# Side-chain edits in a nanobody directed at an acyl carrier protein

A proline in a surface loop was the most distinctive residue of the site, which combined loop residues with nonpolar and acidic side chains from neighbouring helices. The target was an acyl carrier protein from Naviculales, possibly a single domain of it, and the binder was a nanobody (VHH).

Target sequence: MFSAARLVASRVATRATSHAIMGALRPPPPSLAYTMRHFSAPPAFLDPAEVLDRIVTVVKNFDQVDPAKVNPAVKFADDLGLDSLDIVEVVMAIEDEFAIEIPDQEADKMSSIADAVEYISTHPMAK

Starting nanobody: QVQLVESGGGLVQPGRSLRLSCAASGYLSSFILLAWYRQAPGKQRELVASIFSSGATWYADSVKGRFTISRDNGKNTVYLQMNSLKPEDTAVYYCNVGVKEYWGQGTQVTVSS

Predicted starting complex, target first:
């Protein structure tokens, strides 16, 4: 059902940088300066407070959902009254909001706003 | 089995502060969401504040700006700092670790002039 067409390049990349050799009339030039950069920084994760706010907004936008009932502790079925088709639609809306695909195994575990926030906040490719 | 022990409640005048504590047996660092709820007499229990394992926080509109939730994983404890208390804050306060079946005895907060 979900398209895999949207791919976002990882921030993890090893790059090598080279400089051209200096001109001939100078003292023997410095050797070619190879600058090897390692990406030692971890992937840039979204701010969890931003993720919470965006997920709350997505859930509030469903017609079946009473916006006044939406808080981080709600369960989609038990507290918001969503059936299994509704929950699939919520998960798809979250995928669209953050430009990712959620594997079926992880989507099946996603029963609450808190579950969704945790998953998205630890996803290296979420936007 | 989850055991939750709330403490720090009491009788205070409007405008004063209290700090609630919740000690939990064996669980806190493994839970995605920790929360404080309250229940006034004759009313349903309502979510007051929550904190994610990441540190992200959420507050009910009625307490936003006055209450602050925090956690200390080293002490396995979650806190609720309650400032500028109002009579409307009178309730039994409960902590919860995201498992709505497991509630402690709660701690009574009474705000009265």
């Amino acid at each position: 059902m979900f398209s895999a067409a949207r791919l976002v390049a990882s921030r993890v990349a090893t790059r090598a940088t080279s400089h051209a050799i200096m001109g001939a009339l100078r003292p023997p030039p410095p050797s070619l300066a190879y600058t090897m950069r390692h990406f030692s920084a971890p992937p840039a994760f979204l701010d969890p407070a931003e993720v919470l706010d965006r997920i709350v907004t997505v859930v509030k936008n469903f017609d079946q959902v009473d916006p006044a009932k939406v808080n981080p502790a709600v369960k989609f079925a038990d507290d918001l009254g969503l059936d299994s088709l509704d929950i699939v639609e919520v998960v798809m809306a979250i995928e669209d909001e953050f430009a990712i695909e959620i594997p079926d195994q992880e989507a099946d575990k996603m029963s609450s706003i808190a579950d969704a926030v945790e998953y998205i906040s630890t996803h290296p490719m979420a936007k | 089995q989850v055991q939750l022990v709330e403490s720090g409640g009491g009788l205070v005048q409007p405008g004063r502060s209290l700090r609630l504590s919740c000690a939990a047996s064996g669980y806190l660092s493994s839970f995605i969401l920790l929360a404080w709820y309250r229940q006034a007499p004759g009313k349903q229990r309502e979510l007051v504040a929550s904190i994610f394992s990441s540190g992200a926080t959420w507050y009910a509109d009625s307490v936003k700006g006055r209450f602050t939730i925090s956690r200390d994983n080293g002490k396995n404890t979650v806190y609720l700092q309650m400032n500028s208390l109002k009579p409307e804050d009178t309730a039994v306060y409960y902590c919860n670790v995201g498992v709505k079946e497991y509630w402690g005895q709660g701690t009574q907060v009474t705000v009265s002039s």

Residues were numbered sequentially along each chain, not by an antibody scheme. All structures and effects on binding were computed rather than measured, and are at best reasonable estimates.

In the starting model, binder L33, F52 and W58 surrounded the loop proline, target P72. Binder I32 lay against target A114 and E118, S54 and A56 against target P48, and L47 against target N71, while binder K100 formed a salt bridge with target D79. Each mutant carried one edit to the best design so far and was compared with that design.

## S50I

Relative to the starting design, S50I was predicted to bind far worse. Binder S50, in CDR2, had only grazed target P72, and with isoleucine there the nanobody could not be placed reliably on the target. A bulky, branched side chain may have been too large for the space beside the proline. The edit was discarded.

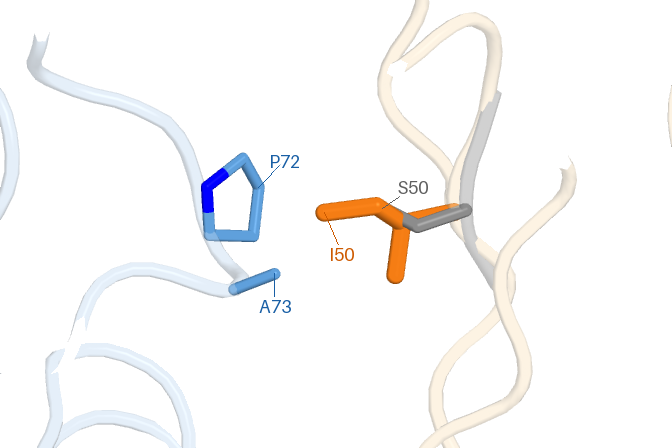
S50I overlaid on the earlier pose near target P72 and A73, with the old side chain in gray, the new one in orange and target residues in blue. Each close-up shows one of several predicted models, with close polar atoms joined by dashes; only those that persist from model to model count as bonds in the text.

## W58V

The W58V substitution greatly reduced predicted affinity and was not kept. The CDR2 tryptophan had rested against target N71 and P72, whereas the valine mutant gave no dependable binding geometry. Aromatic rings stack well against proline, and valine probably offered too little surface to replace the indole.

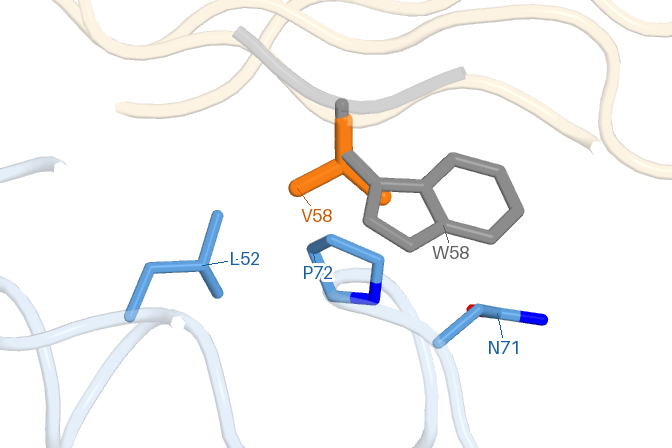
W58V overlaid on the earlier pose, with target L52, N71 and P72.

## S54D

The S54D mutant was expected to bind much more weakly than the starting design. Binder S54, also in CDR2, had contacted target P48, but the aspartate mutant had no trustworthy pose. A negative charge may have been unwelcome near a surface bearing target E118, although there were no reliable contacts to confirm this. Serine was retained.

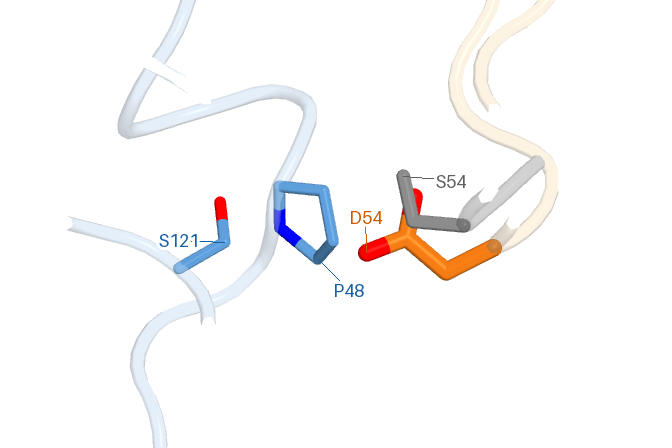
Position 54 in S54D, shown with target P48 and S121.

## W58Y

W58Y was a probable, and severe, impairment of binding. The packing of binder W58 on target N71 and P72 again gave way to an uncertain placement of the nanobody. Because tyrosine is also aromatic, a ring alone appeared insufficient, and the size and shape of the indole probably mattered. The starting design remained the best so far.

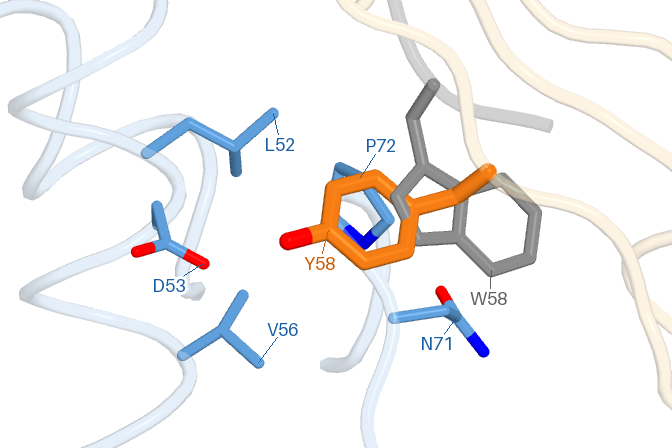
Close-up of W58Y with target L52, D53, V56, N71 and P72.

## S54K

S54K was predicted to enhance affinity. Lysine lay against target P48, as serine had, so the contacts alone did not explain the gain. Its methylene chain could offer the proline more nonpolar surface, and its positive charge might complement nearby target E118, which would fit the opposite result with aspartate. No salt bridge was seen, however. This mutant became the best design so far.

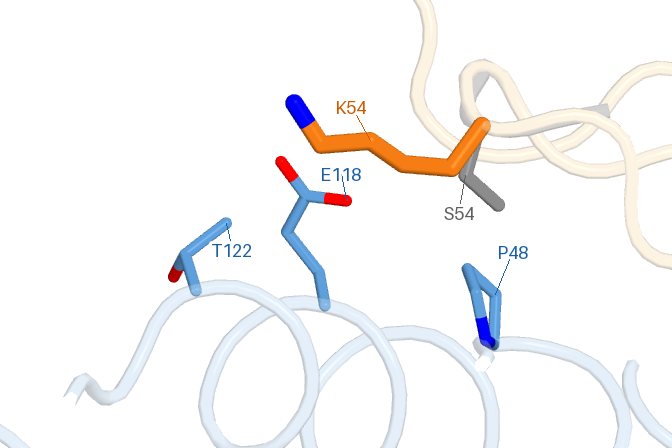
S54K beside target P48, E118 and T122.

## S50G

With S50G, predicted binding stayed about the same. The marginal contact of binder S50 with target P72 disappeared, and binder W58 gained a contact with target L52. The serine hydroxyl therefore seemed to contribute little, consistent with a position that mainly needed to stay small. The edit was not carried forward.

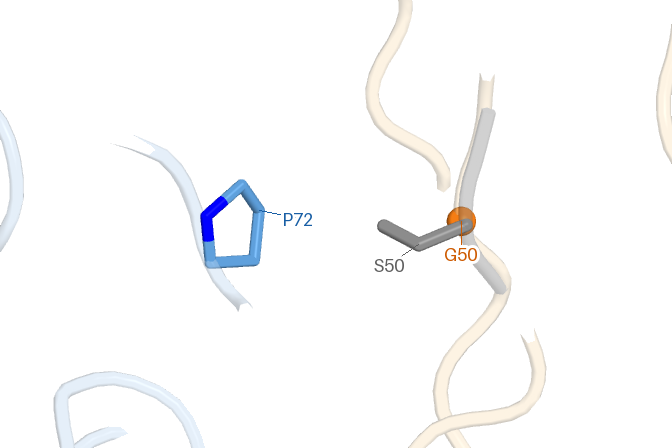
The S50G edit next to target P72.

## W58Q

Compared with the best design so far, W58Q was computed to bind far worse. The nanobody adopted a different pose, in which binder Q58 lay against target F45 and T122 and hydrogen-bonded to the backbone of target S121. These contacts did not make up for leaving target N71 and P72. Together with the valine and tyrosine mutants, this suggested that tryptophan anchored the original orientation, and it was retained.

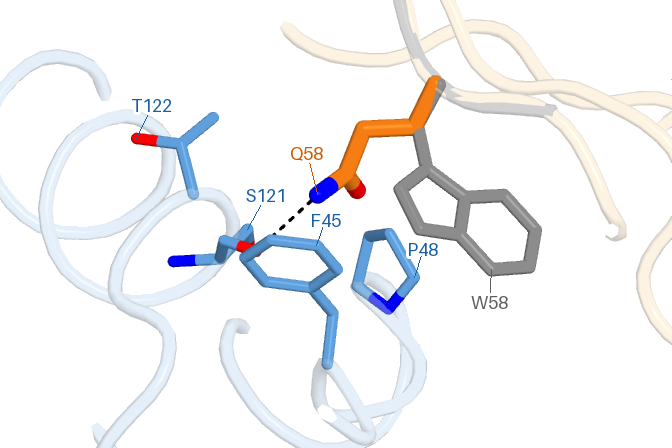
W58Q with the two binders superposed, showing target F45, P48, S121 and T122.

## L33S

The L33S substitution lowered modelled affinity and was dropped. Binder L33, in CDR1, had touched target P72, A73 and A114, spanning the loop and a helix, whereas serine made no persistent contact. Binder A56 also lost a contact with target A49 that was present in the S54K design. A short polar side chain was presumably a poor match for this nonpolar patch.

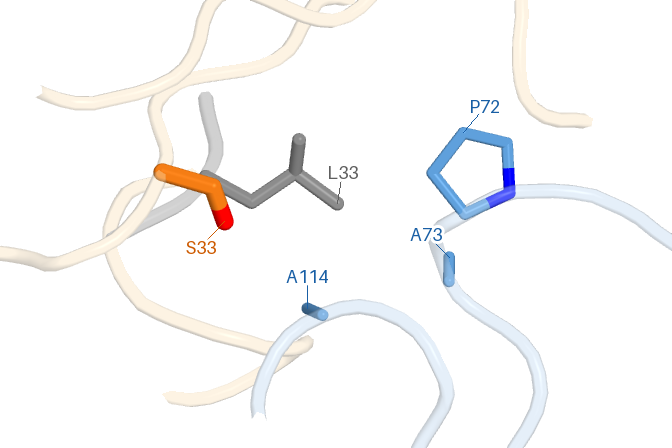
L33S facing target P72, A73 and A114.

## K54N

One would expect the K54N mutant to bind much more weakly than the best design so far. Asparagine kept the contact of binder K54 with target P48 and added a hydrogen bond to target S121, while binder A56 lost target A49. The new bond evidently did not compensate. Loss of the positive charge and long chain may have contributed, though the contacts did not account for the size of the drop. Lysine stayed.

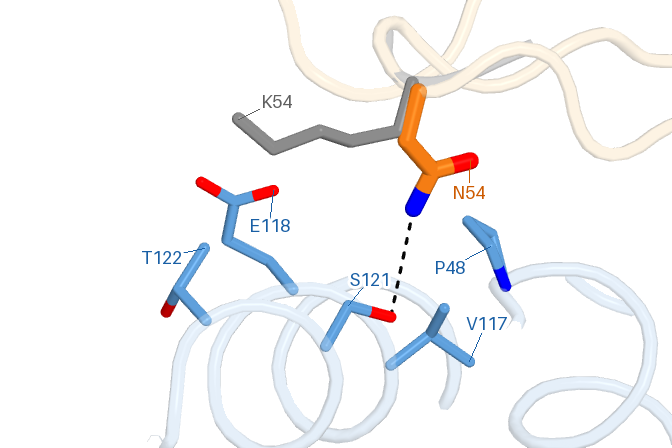
K54N among target P48, V117, E118, S121 and T122.

## S50F

S50F amounted to a probable large loss of affinity. Where binder S50 had scarcely reached target P72, phenylalanine pressed against P72 and A114. Binder F52 gained target E118 and binder W58 gained target L52, but binder I32 lost target A114 and binder L33 lost target P72 and A73. The ring apparently made its contacts at the expense of CDR1, supporting the view that position 50 had little room. The mutant was set aside.

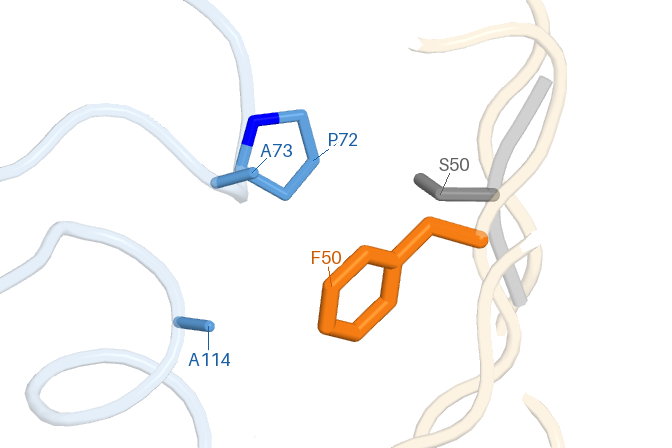
Close-up of S50F with target P72, A73 and A114.

## K100G

K100G was modelled as affinity-enhancing. Binder K100, in CDR3, had formed a salt bridge with target D79 at the start, but only brushed it in the S54K design. Glycine made no steady contact itself, while neighbouring binder V99 gained contacts with target A73 and K75. Removing the side chain or freeing the backbone may have let CDR3 settle against the target loop, and a positive charge near target K75 was also removed. S54K+K100G became the best design so far.

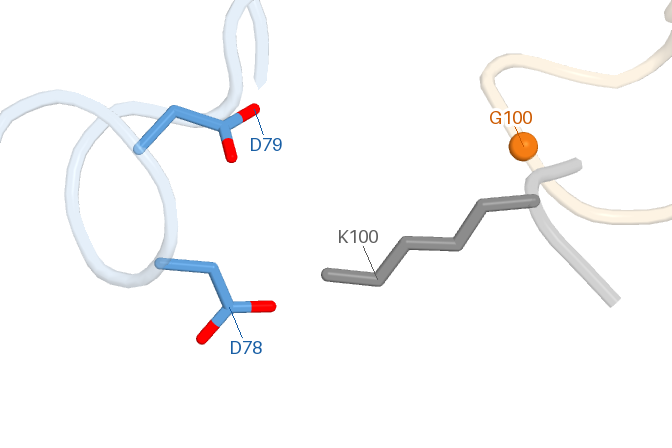
K100G shown with target D78 and D79.

## I32P

Predicted binding went down with I32P. Binder I32, in CDR1, had covered target A114 and E118, whereas proline reached only E118, and binder A56 lost target A49. Proline has a shorter reach and restricts the backbone, and either property could have loosened the fit against this helix. Isoleucine was kept.

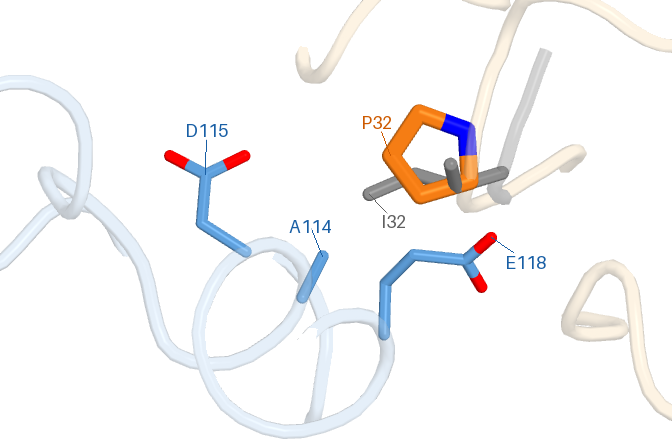
I32P beside target A114, D115 and E118.

## A56V

Against the best design so far, A56V was predicted to bind about equally well. At this CDR2 position, valine touched target P48 and A49, as alanine had. The two extra methyl groups seemed to be accommodated without reaching any new partner, and the edit was not adopted.

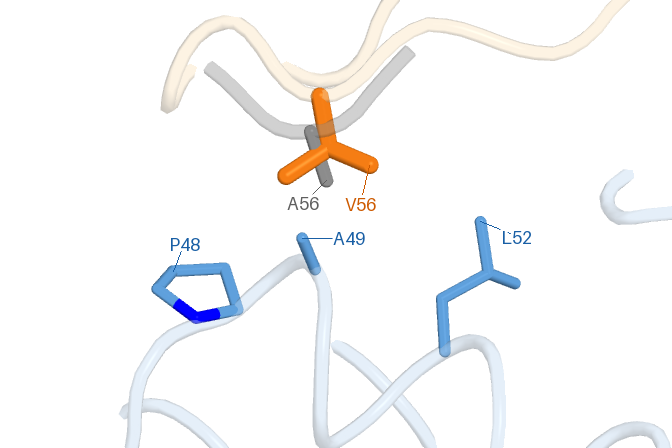
A56V facing target P48, A49 and L52.

## F52M

The F52M substitution was roughly neutral for predicted affinity. Binder F52, in CDR2, had contacted target L52, P72, A114 and V117, of which methionine kept A114 and V117. Meanwhile, binder I32 gained target D115 and binder A56 gained target L52. These gains may have offset the losses, suggesting that the aromatic ring was dispensable despite its central position. The best design so far was unchanged.

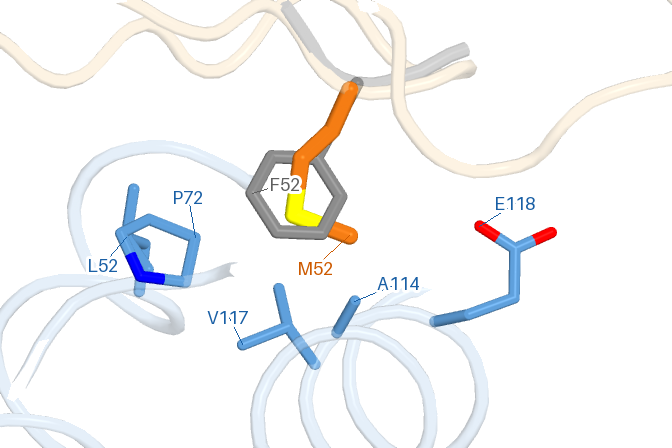
F52M surrounded by target L52, P72, A114, V117 and E118.

## F52V

The F52V mutant was expected to bind more tightly than the best design so far. Of the phenylalanine's partners, valine kept only target V117, while binder I32 again gained target D115 and binder A56 gained target L52. A compact side chain may have allowed its neighbours to approach the helices. Methionine had brought the same gains without an improvement, so contacts did not fully explain the difference, although valine's lower flexibility might have helped. S54K+K100G+F52V became the best design so far.

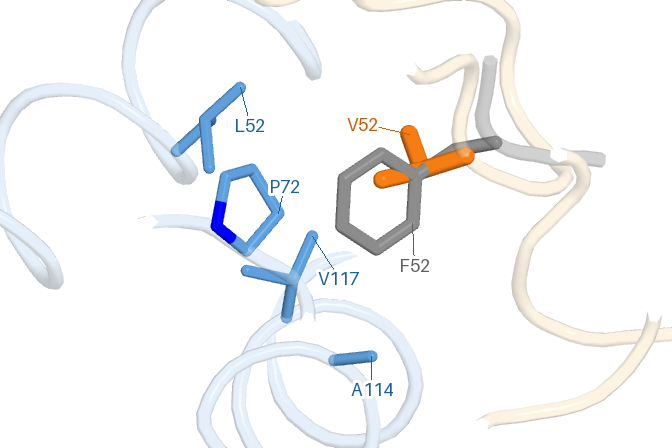
Close-up of F52V with target L52, P72, A114 and V117.

## I32P

Applied to the design carrying V52, I32P was a probable impairment of binding. Binder I32 now spanned target A114, D115 and E118, and proline retained only A114. The surviving contact differed from that of the earlier proline mutant, but both covered less of the helix than isoleucine, which plausibly explained both losses. The edit was rejected.

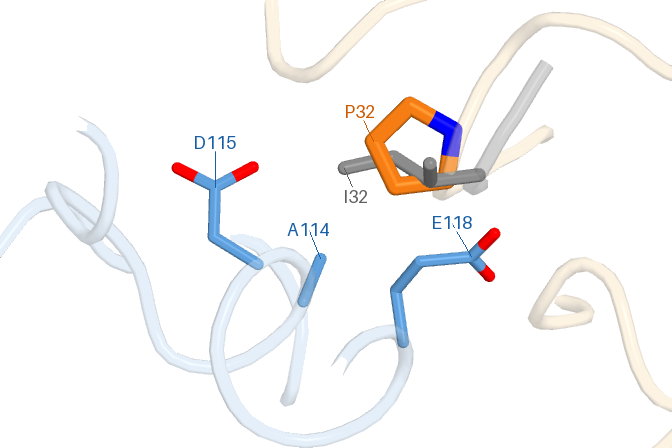
The I32P edit in the V52 design, with target A114, D115 and E118.

## A56V

In the design carrying V52, A56V was predicted to be strongly affinity-reducing and was not kept. Valine preserved the contacts of binder A56 with target P48, A49 and L52. Elsewhere, binder V52 gained target P72 and A114, but binder L33 lost target P72 and binder V99 lost target A73. The same edit had been neutral alongside binder F52. With alanine now reaching target L52, there may have been no room for extra bulk without shifting CDR1 and CDR3 against the target loop.

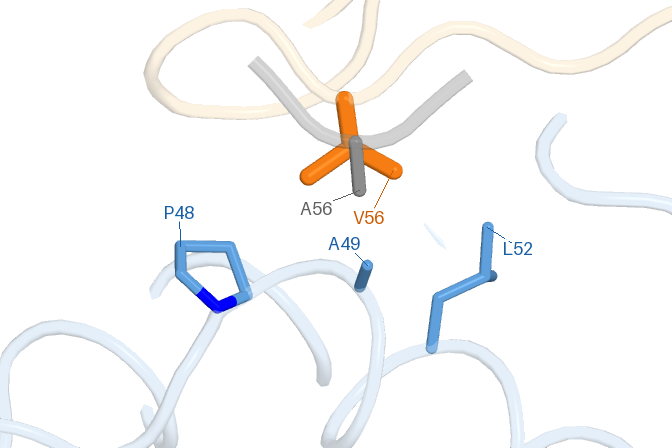
A56V in the V52 design, with target P48, A49 and L52.

## Final design

The best design overall was F52V+S54K+K100G, which was predicted to bind far better than the starting nanobody. Its interface was modelled with confidence and included a hydrogen bond from binder S53 to target E118.

Final nanobody: QVQLVESGGGLVQPGRSLRLSCAASGYLSSFILLAWYRQAPGKQRELVASIVSKGATWYADSVKGRFTISRDNGKNTVYLQMNSLKPEDTAVYYCNVGVGEYWGQGTQVTVSS

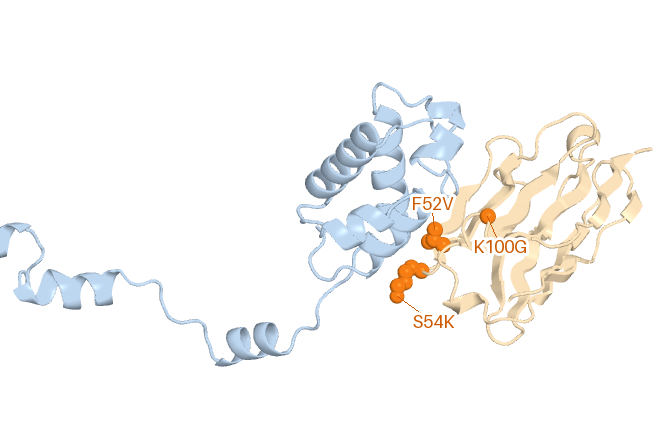
The final complex, with the target in pale blue, the binder in pale orange and side chains that differ from the start as orange spheres.

## What the predictions favored at this site

The predictions favored a mostly nonpolar interface across the target's P72 loop and the adjacent helices. On the binder, it rested on tryptophan at 58 against target N71 and P72, leucine at 33 against target P72, A73 and A114, and isoleucine at 32 along target A114, D115 and E118. Lysine was preferred at binder position 54, beside target P48.

Other binder positions favored small side chains: serine or glycine at 50, valine at 52 against target V117, and alanine at 56 against target P48, A49 and L52. Glycine at 100 was preferred to lysine and accompanied packing of binder V99 on target A73 and K75.

The binder changes to avoid were bulk at 50, valine, tyrosine or glutamine at 58, serine at 33, proline at 32, aspartate or asparagine at 54, and valine at 56 once 52 was valine. Extra contacts at an edited residue did not ensure better predicted binding, particularly when its neighbours lost their own.